# Single changes to a minibinder against a DUF1579 domain protein

Target, a bacterial DUF1579 domain-containing protein: MYKILNGIGNIDNFLATFDGEPFEGMTVRLFNPKTKLWSIYWADSNTGILDKPVIGSFEHKVGHFFSKDIYEEKNVIQVFRWDARDEKNPVWSQAMSDDNGKTWEWNWYMYMTKTH

Starting minibinder, 69 residues: DDRWVIKIEFKGYAPNSEVVIFIDSDGGISISINNDFLKKLSGKDREELKKEIQKAIFQAISIFFLYLQ

Folding the sequences together gives this model.
């Protein structure tokens, strides 16, 4: 990770394989001092397109990041939650809301374990 | 060096999968996805789910490394 923009941003470059096929990804993270929120952008070597950001912050060891999207031709809000209260076994989860955040359907979980 | 293993659960479906993330001593990041559950699917369903898993992992990694700051 490299700091940019006098420390209000940072950038990473990732080397990955998916089913044995290599590709490269890049993440840019920008801090907005007025809102106190991070905007996280992504691009990869398959598309060369900078995706629209997810926006959010961490409070203690739990992060919530939001984006607006279209799912099955409906406008939805997505939330991505990073729960690191157990730092050896953090949980990433995702939910959608089709009622502007009144109710959420949590349907995707990734359970991480540090093995080294 | 750090090594992380990820288990994925999607809409109650918990496939036998392994995603491995390595962080080397210089802060370099390598990701390897070996997902046996994709081998059980074919055609459009496999490609669609692969894209969803790939996107979710990238967003998780992007947020995870912000947390490590």
């Amino acid at each position: 990770m490299y700091k940019i923009l006098n420390g209000i941003g940072n950038i990473d470059n990732f080397l990955a394989t998916f089913d044995g096929e290599p590709f490269e990804g890049m993440t840019v993270r920008l801090f907005n001092p007025k809102t106190k929120l991070w905007s996280i952008y992504w691009a990869d070597s398959n598309t060369g397109i900078l995706d629209k950001p997810v926006i959010g912050s961490f409070e203690h060891k739990v992060g919530h990041f939001f984006s607006k999207d279209i799912y099955e031709e409906k406008n939805v809000i997505q939330v991505f939650r990073w729960d690191a209260r157990d730092e050896k076994n953090p949980v990433w989860s995702q939910a959608m809301s089709d009622d502007n955040g009144k109710t959420w359907e949590w349907n995707w979980y990734m359970y991480m374990t540090k093995t080294h | 060096d750090d090594r992380w293993v990820i288990k994925i659960e999607f809409k109650g479906y918990a496939p036998n999968s392994e995603v491995v993330i390595f962080i080397d001593s210089d802060g370099g990041i390598s990701i390897s996805i070996n997902n046996d559950f994709l081998k059980k699917l074919s055609g459009k369903d496999r490609e669609e789910l692969k894209k969803e898993i790939q996107k979710a992992i990238f967003q998780a990694i992007s947020i995870f490394f912000l947390y490590l700051q």

The site lies mostly on the target's β-strands. Binder strand 1 pairs with the target backbone from Tyr109 to Thr115, and binder strand 3 pairs with it at Leu15 and Thr17. Binder helix 2 lies against a largely hydrophobic surface that includes target Phe14, Phe18, Trp42, Trp82, Trp92 and Met110.

All structures, and the direction of every shift in binding, are computed predictions that no measurement has confirmed. Each variant is made from the best design so far, called the reference, and compared with it.

## Variant 1: Q54E

Binder Gln54, in helix 2, rests against target Phe18 and Phe23. With glutamate here, the variant is level with the starting design by the score, and the change is not kept. Glu54 still touches Phe18 but leaves Phe23. Its similar size probably lets it stand in for glutamine despite the charge.

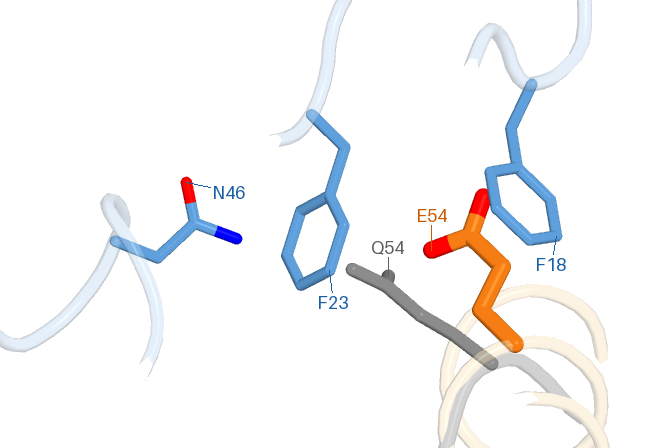
Q54E beside target Phe18, Phe23 and Asn46, with the old side chain gray, the new one orange and target residues blue. Only one of the repeated predictions is pictured each time, with dashes for its possible hydrogen bonds; the discussion ignores those that don't recur across predictions.

## Variant 2: F58L

One turn along the helix, binder Phe58 lies against target Phe23 and Trp42. The score does not separate the leucine variant from the reference, so Phe58 stays. Leu58 keeps Phe23 and trades Trp42 for target Phe14, which suggests that an aliphatic group can serve in this aromatic patch.

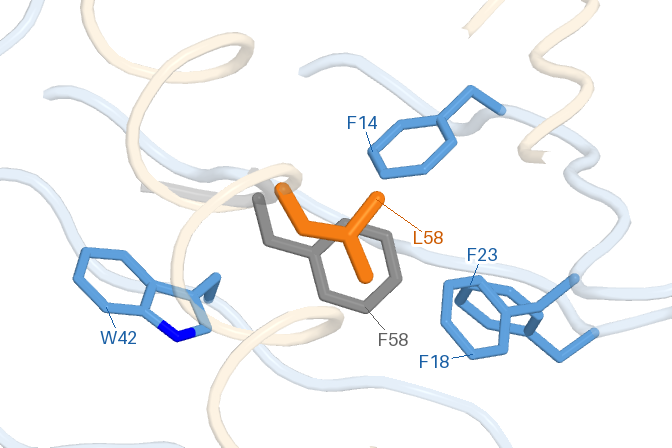
F58L among target Phe14, Phe18, Phe23 and Trp42.

## Variant 3: K7F

Binder Lys7, in strand 1, forms a backbone hydrogen bond with target Tyr111. Phenylalanine is about equal by the score and is not adopted. The same bond persists, and the ring adds no packing. This position appears to work mainly through its backbone.

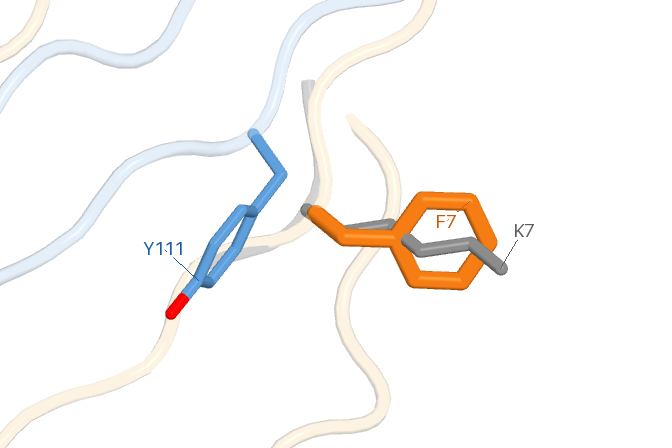
K7F next to target Tyr111.

## Variant 4: F58E

This change puts an acid in place of binder Phe58, the ring that contacts target Phe23 and Trp42. By the score the result is roughly a tie, and the reference stands.

Glu58 touches Trp42 and sits close to the like charge of target Asp44, which would normally be unfavorable. New contacts elsewhere may compensate, including binder Ile33 with target Phe23 and binder Leu38 with target Phe18.

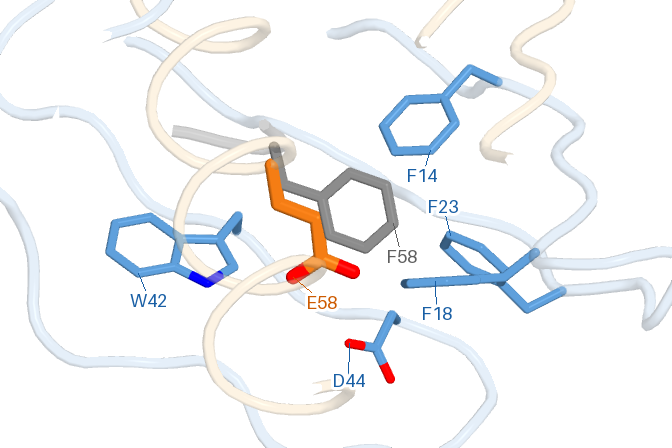
F58E with target Phe14, Phe18, Phe23, Trp42 and Asp44.

## Variant 5: E52Y

Binder Glu52, in helix 2, only grazes target Trp108. The tyrosine variant is neither superior nor inferior by the score and is set aside. Tyr52 settles against Trp108 and hydrogen-bonds to target Gln94. These gains may be offset along the helix, where binder Ala56 loses target Met110 and binder Ile61 loses target Phe14.

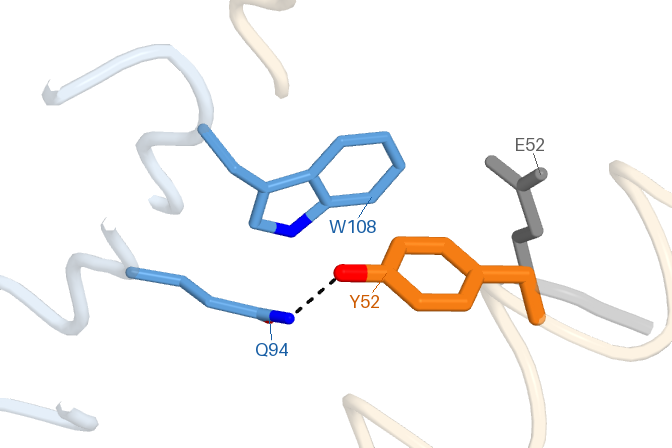
E52Y near target Gln94 and Trp108.

## Variant 6: F10K

Binder Phe10 sits in the loop after strand 1, against target Trp108. The lysine variant is superior by the score and becomes the reference.

Lys10 also lies against Trp108. Lysine can suit a tryptophan neighbor, offering a flexible hydrocarbon stem and a positive tip that can approach the ring or stay in water. New backbone hydrogen bonds, from binder Arg3 to target His116 and from binder Ile33 to target Asp19, may also contribute.

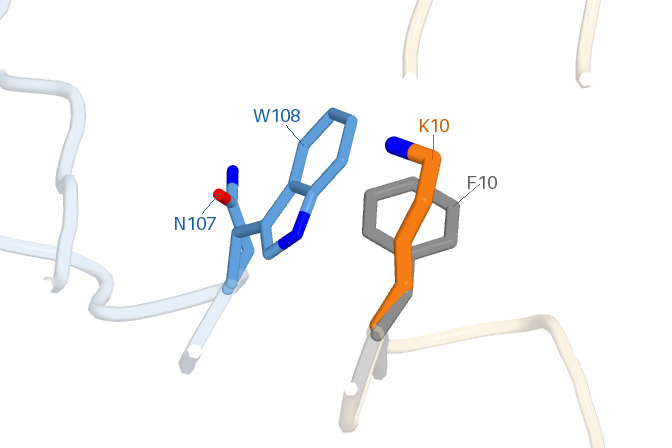
F10K beside target Asn107 and Trp108.

## Variant 7: R3H

Binder Arg3, early in strand 1, hydrogen-bonds to target Thr115 and His116 and leans on the latter. Histidine leaves the score essentially unchanged, so Arg3 remains. His3 keeps the bonds to Thr115 and loses His116, suggesting that contact with the target's last residue is dispensable.

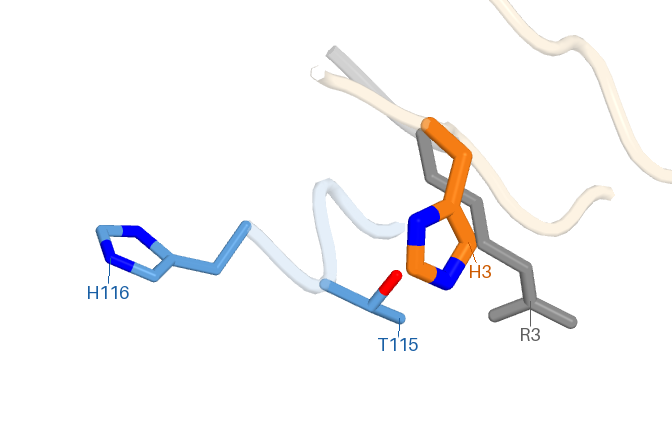
R3H alongside target Thr115 and His116.

## Variant 8: L66M

Near the end of helix 2, binder Leu66 contacts target Arg29, Trp38, Ile40, Phe58 and Phe65. With methionine, the design is far superior by the score. The new reference carries both F10K and L66M.

Met66 touches target Met1 and Arg29, so its own contacts hardly explain the gain. Elsewhere in the helix, binder Gln59 and Ala60 gain backbone hydrogen bonds to target Trp82, and binder Ile63 reaches target Ile40. The flexible, unbranched methionine may let the helix seat more favorably.

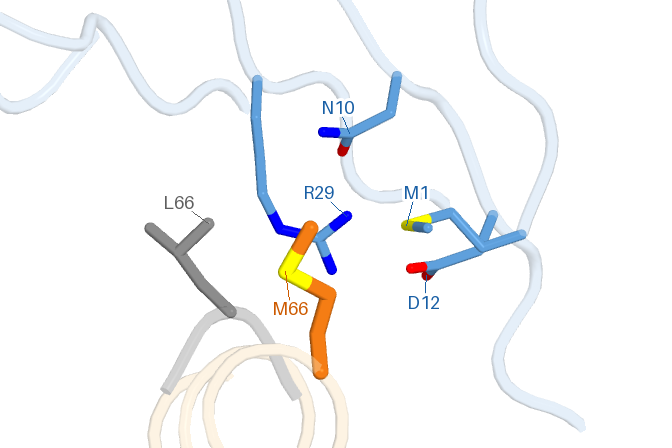
L66M, with the old binder overlaid on the new pose, near target Met1, Asn10, Asp12 and Arg29.

## Variant 9: E9V

Binder Glu9, in strand 1, pairs with the backbone of target Tyr109 and rests on target Tyr111. Valine proves far inferior by the score and is dropped. Val9 retains both interactions, so the contacts offer no clear explanation. Although valine generally favors strands, glutamate's length or charge may matter more here.

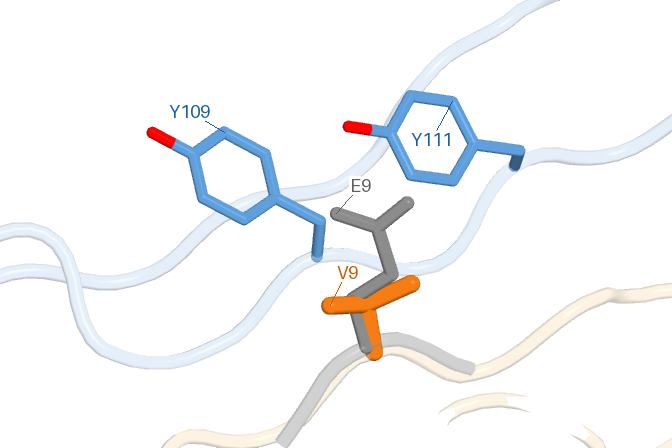
E9V beside target Tyr109 and Tyr111.

## Variant 10: V5N

In the same strand, binder Val5 pairs with the backbone of target Thr113 and touches target Thr115. Asparagine is on a par with it by the score, and the reference keeps valine. Asn5 makes the same contacts, probably because these small polar neighbors do not demand a hydrophobic partner.

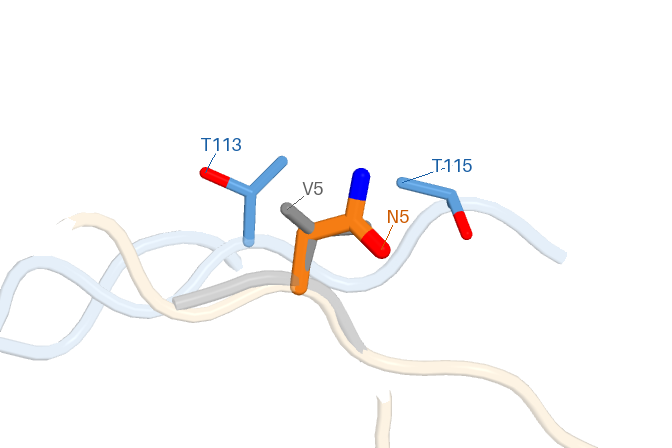
V5N with target Thr113 and Thr115.

## Variant 11: I8V

Binder Ile8, in strand 1, presses against target Met110, and valine shortens it by one carbon. By the score this variant is inferior by a wide margin, so Ile8 stays.

Val8 still reaches Met110, but binder helix 2 loses the bond from Gln59 to target Trp82, along with contacts to target Met1 and Glu87. The extra carbon may support packing that holds the strand and helix in place together.

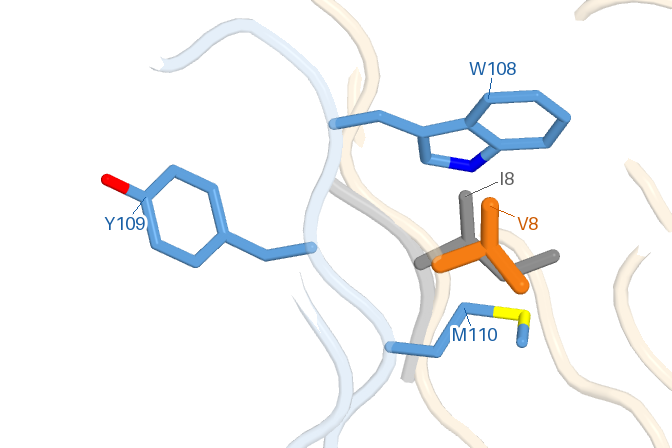
I8V near target Trp108, Tyr109 and Met110.

## Variant 12: W4Y

Binder Trp4, in strand 1, spreads across target Pro90, Met112, Thr113 and Lys114. The tyrosine variant is inferior by the score and is not carried forward. Tyr4 holds Met112 and Lys114 but loses Pro90 and Thr113. Its single ring is probably too small to span the patch that the indole covers.

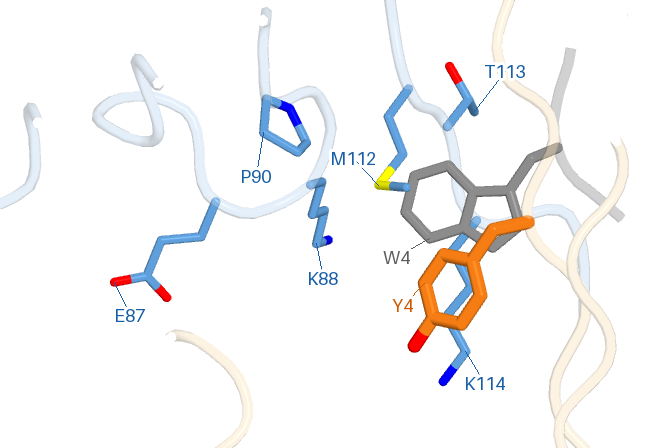
W4Y among target Pro90, Met112, Thr113 and Lys114.

## Variant 13: Q59N

Binder Gln59, in helix 2, lies on target Trp42 and makes a backbone hydrogen bond to target Trp82. Shortening it to asparagine gives a design that is far inferior by the score, and glutamine is retained.

Asn59 still touches Trp42, but both it and binder Ala60 lack the bonds to Trp82 that appeared with L66M. The shorter side chain may alter how the helix sits.

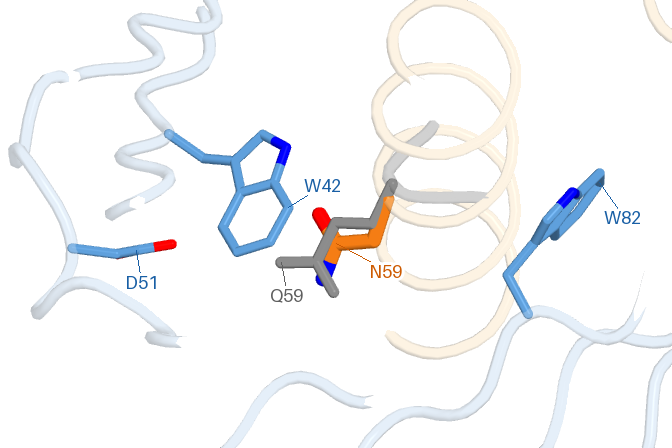
Q59N with target Trp42, Asp51 and Trp82.

## Variant 14: K10A

Binder Lys10, the loop residue against target Trp108, is cut back to a methyl group. The variant is greatly inferior by the score and is discarded.

Ala10 still touches Trp108, so contact alone seems insufficient, and lysine's reach or charge is likely to matter. Farther away, binder Ile57 loses target Met110, and binder Gln59 loses its bond to target Trp82.

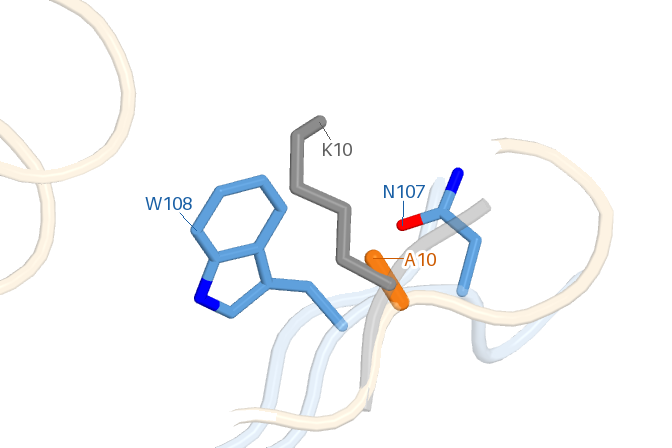
K10A next to target Asn107 and Trp108.

## Variant 15: D2A

At the start of strand 1, binder Asp2 forms a salt bridge with target Lys114. Alanine is comparable by the score, and the reference is unchanged. Ala2 only brushes target Lys114 and His116. The lost bridge apparently contributes little, as is common for ion pairs near a chain end, where water can compete.

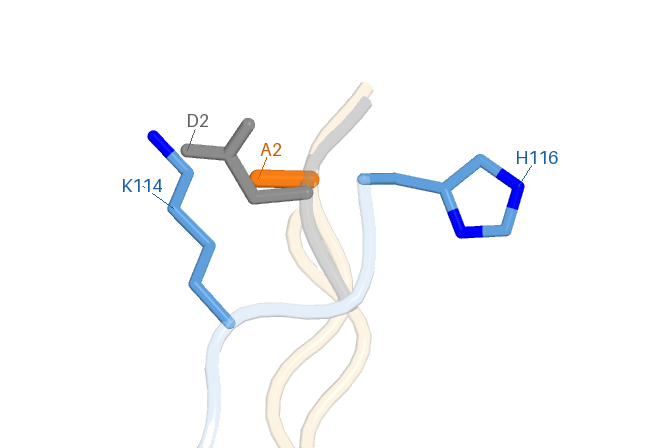
D2A near target Lys114 and His116.

## Variant 16: K10G

This change removes the whole side chain of binder Lys10 from its place against target Trp108. Glycine comes out inferior by the score, so Lys10 stays.

Gly10 makes only glancing contact with target Asn107 and Trp108. This again fits a preference for a long, charged side chain, though the contacts do not explain why glycine costs less than alanine.

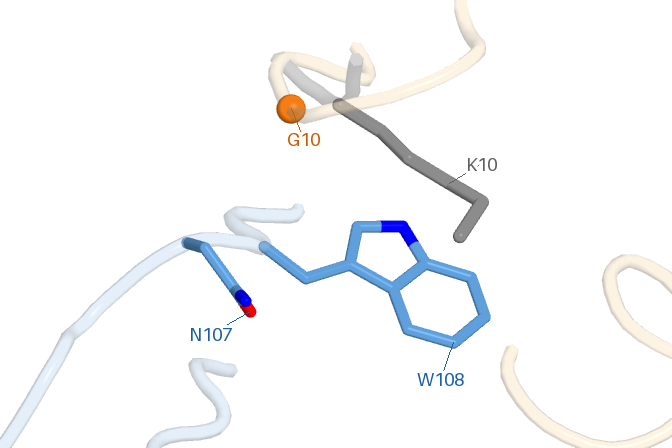
K10G beside target Asn107 and Trp108.

## Variant 17: I33R

Binder Ile33, in the loop after strand 3, rests on target Phe18 and makes a backbone hydrogen bond to target Asp19. The score marks the arginine variant as far inferior, and it is not kept.

Arg33 forms a salt bridge with Asp19 but gives up both original interactions. The ion pair probably cannot repay the lost hydrophobic packing and backbone bond.

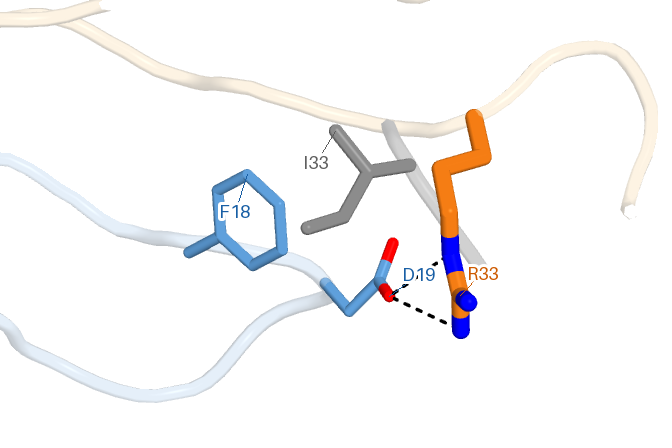
I33R with target Phe18 and Asp19.

## The resulting design: F10K and L66M

The best design is variant 8, which carries F10K and L66M. It is far superior to the start by the score, and its interface is predicted with confidence.

Final sequence: DDRWVIKIEKKGYAPNSEVVIFIDSDGGISISINNDFLKKLSGKDREELKKEIQKAIFQAISIFFMYLQ

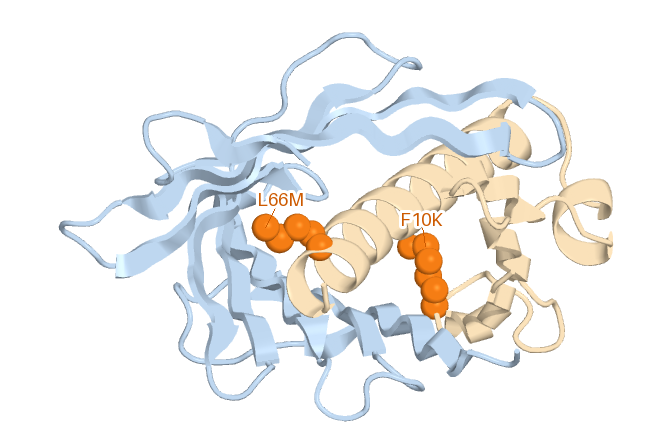
The whole final complex, with the target pale blue, the binder pale orange and the side chains of binder Lys10 and Met66 as orange spheres.

## What this target wants from a binder

The predictions favor backbone pairing along target Tyr109 to Thr115 and Thr17 to Asp19, supported by well-fitted hydrophobic side chains. These are a broad tryptophan ring at binder position 4, isoleucine at 8 against target Met110, and isoleucine at 33 against target Phe18. Beside target Trp108, lysine at binder position 10 is preferred to phenylalanine, alanine or glycine.

In binder helix 2, the favored residues are flexible methionine at 66 and glutamine at 59, a combination that accompanies backbone hydrogen bonds to target Trp82. Binder positions 2, 3, 5, 7, 52, 54 and 58 tolerate the replacements tried, with no predicted gain.

The predictions argue against smaller side chains at binder positions 4, 8, 10 and 59, against valine for glutamate at 9, and against trading the packing at 33 for a salt bridge. Even losing a single carbon, at 8 or 59, can sharply weaken predicted binding while the residue still touches the same neighbor.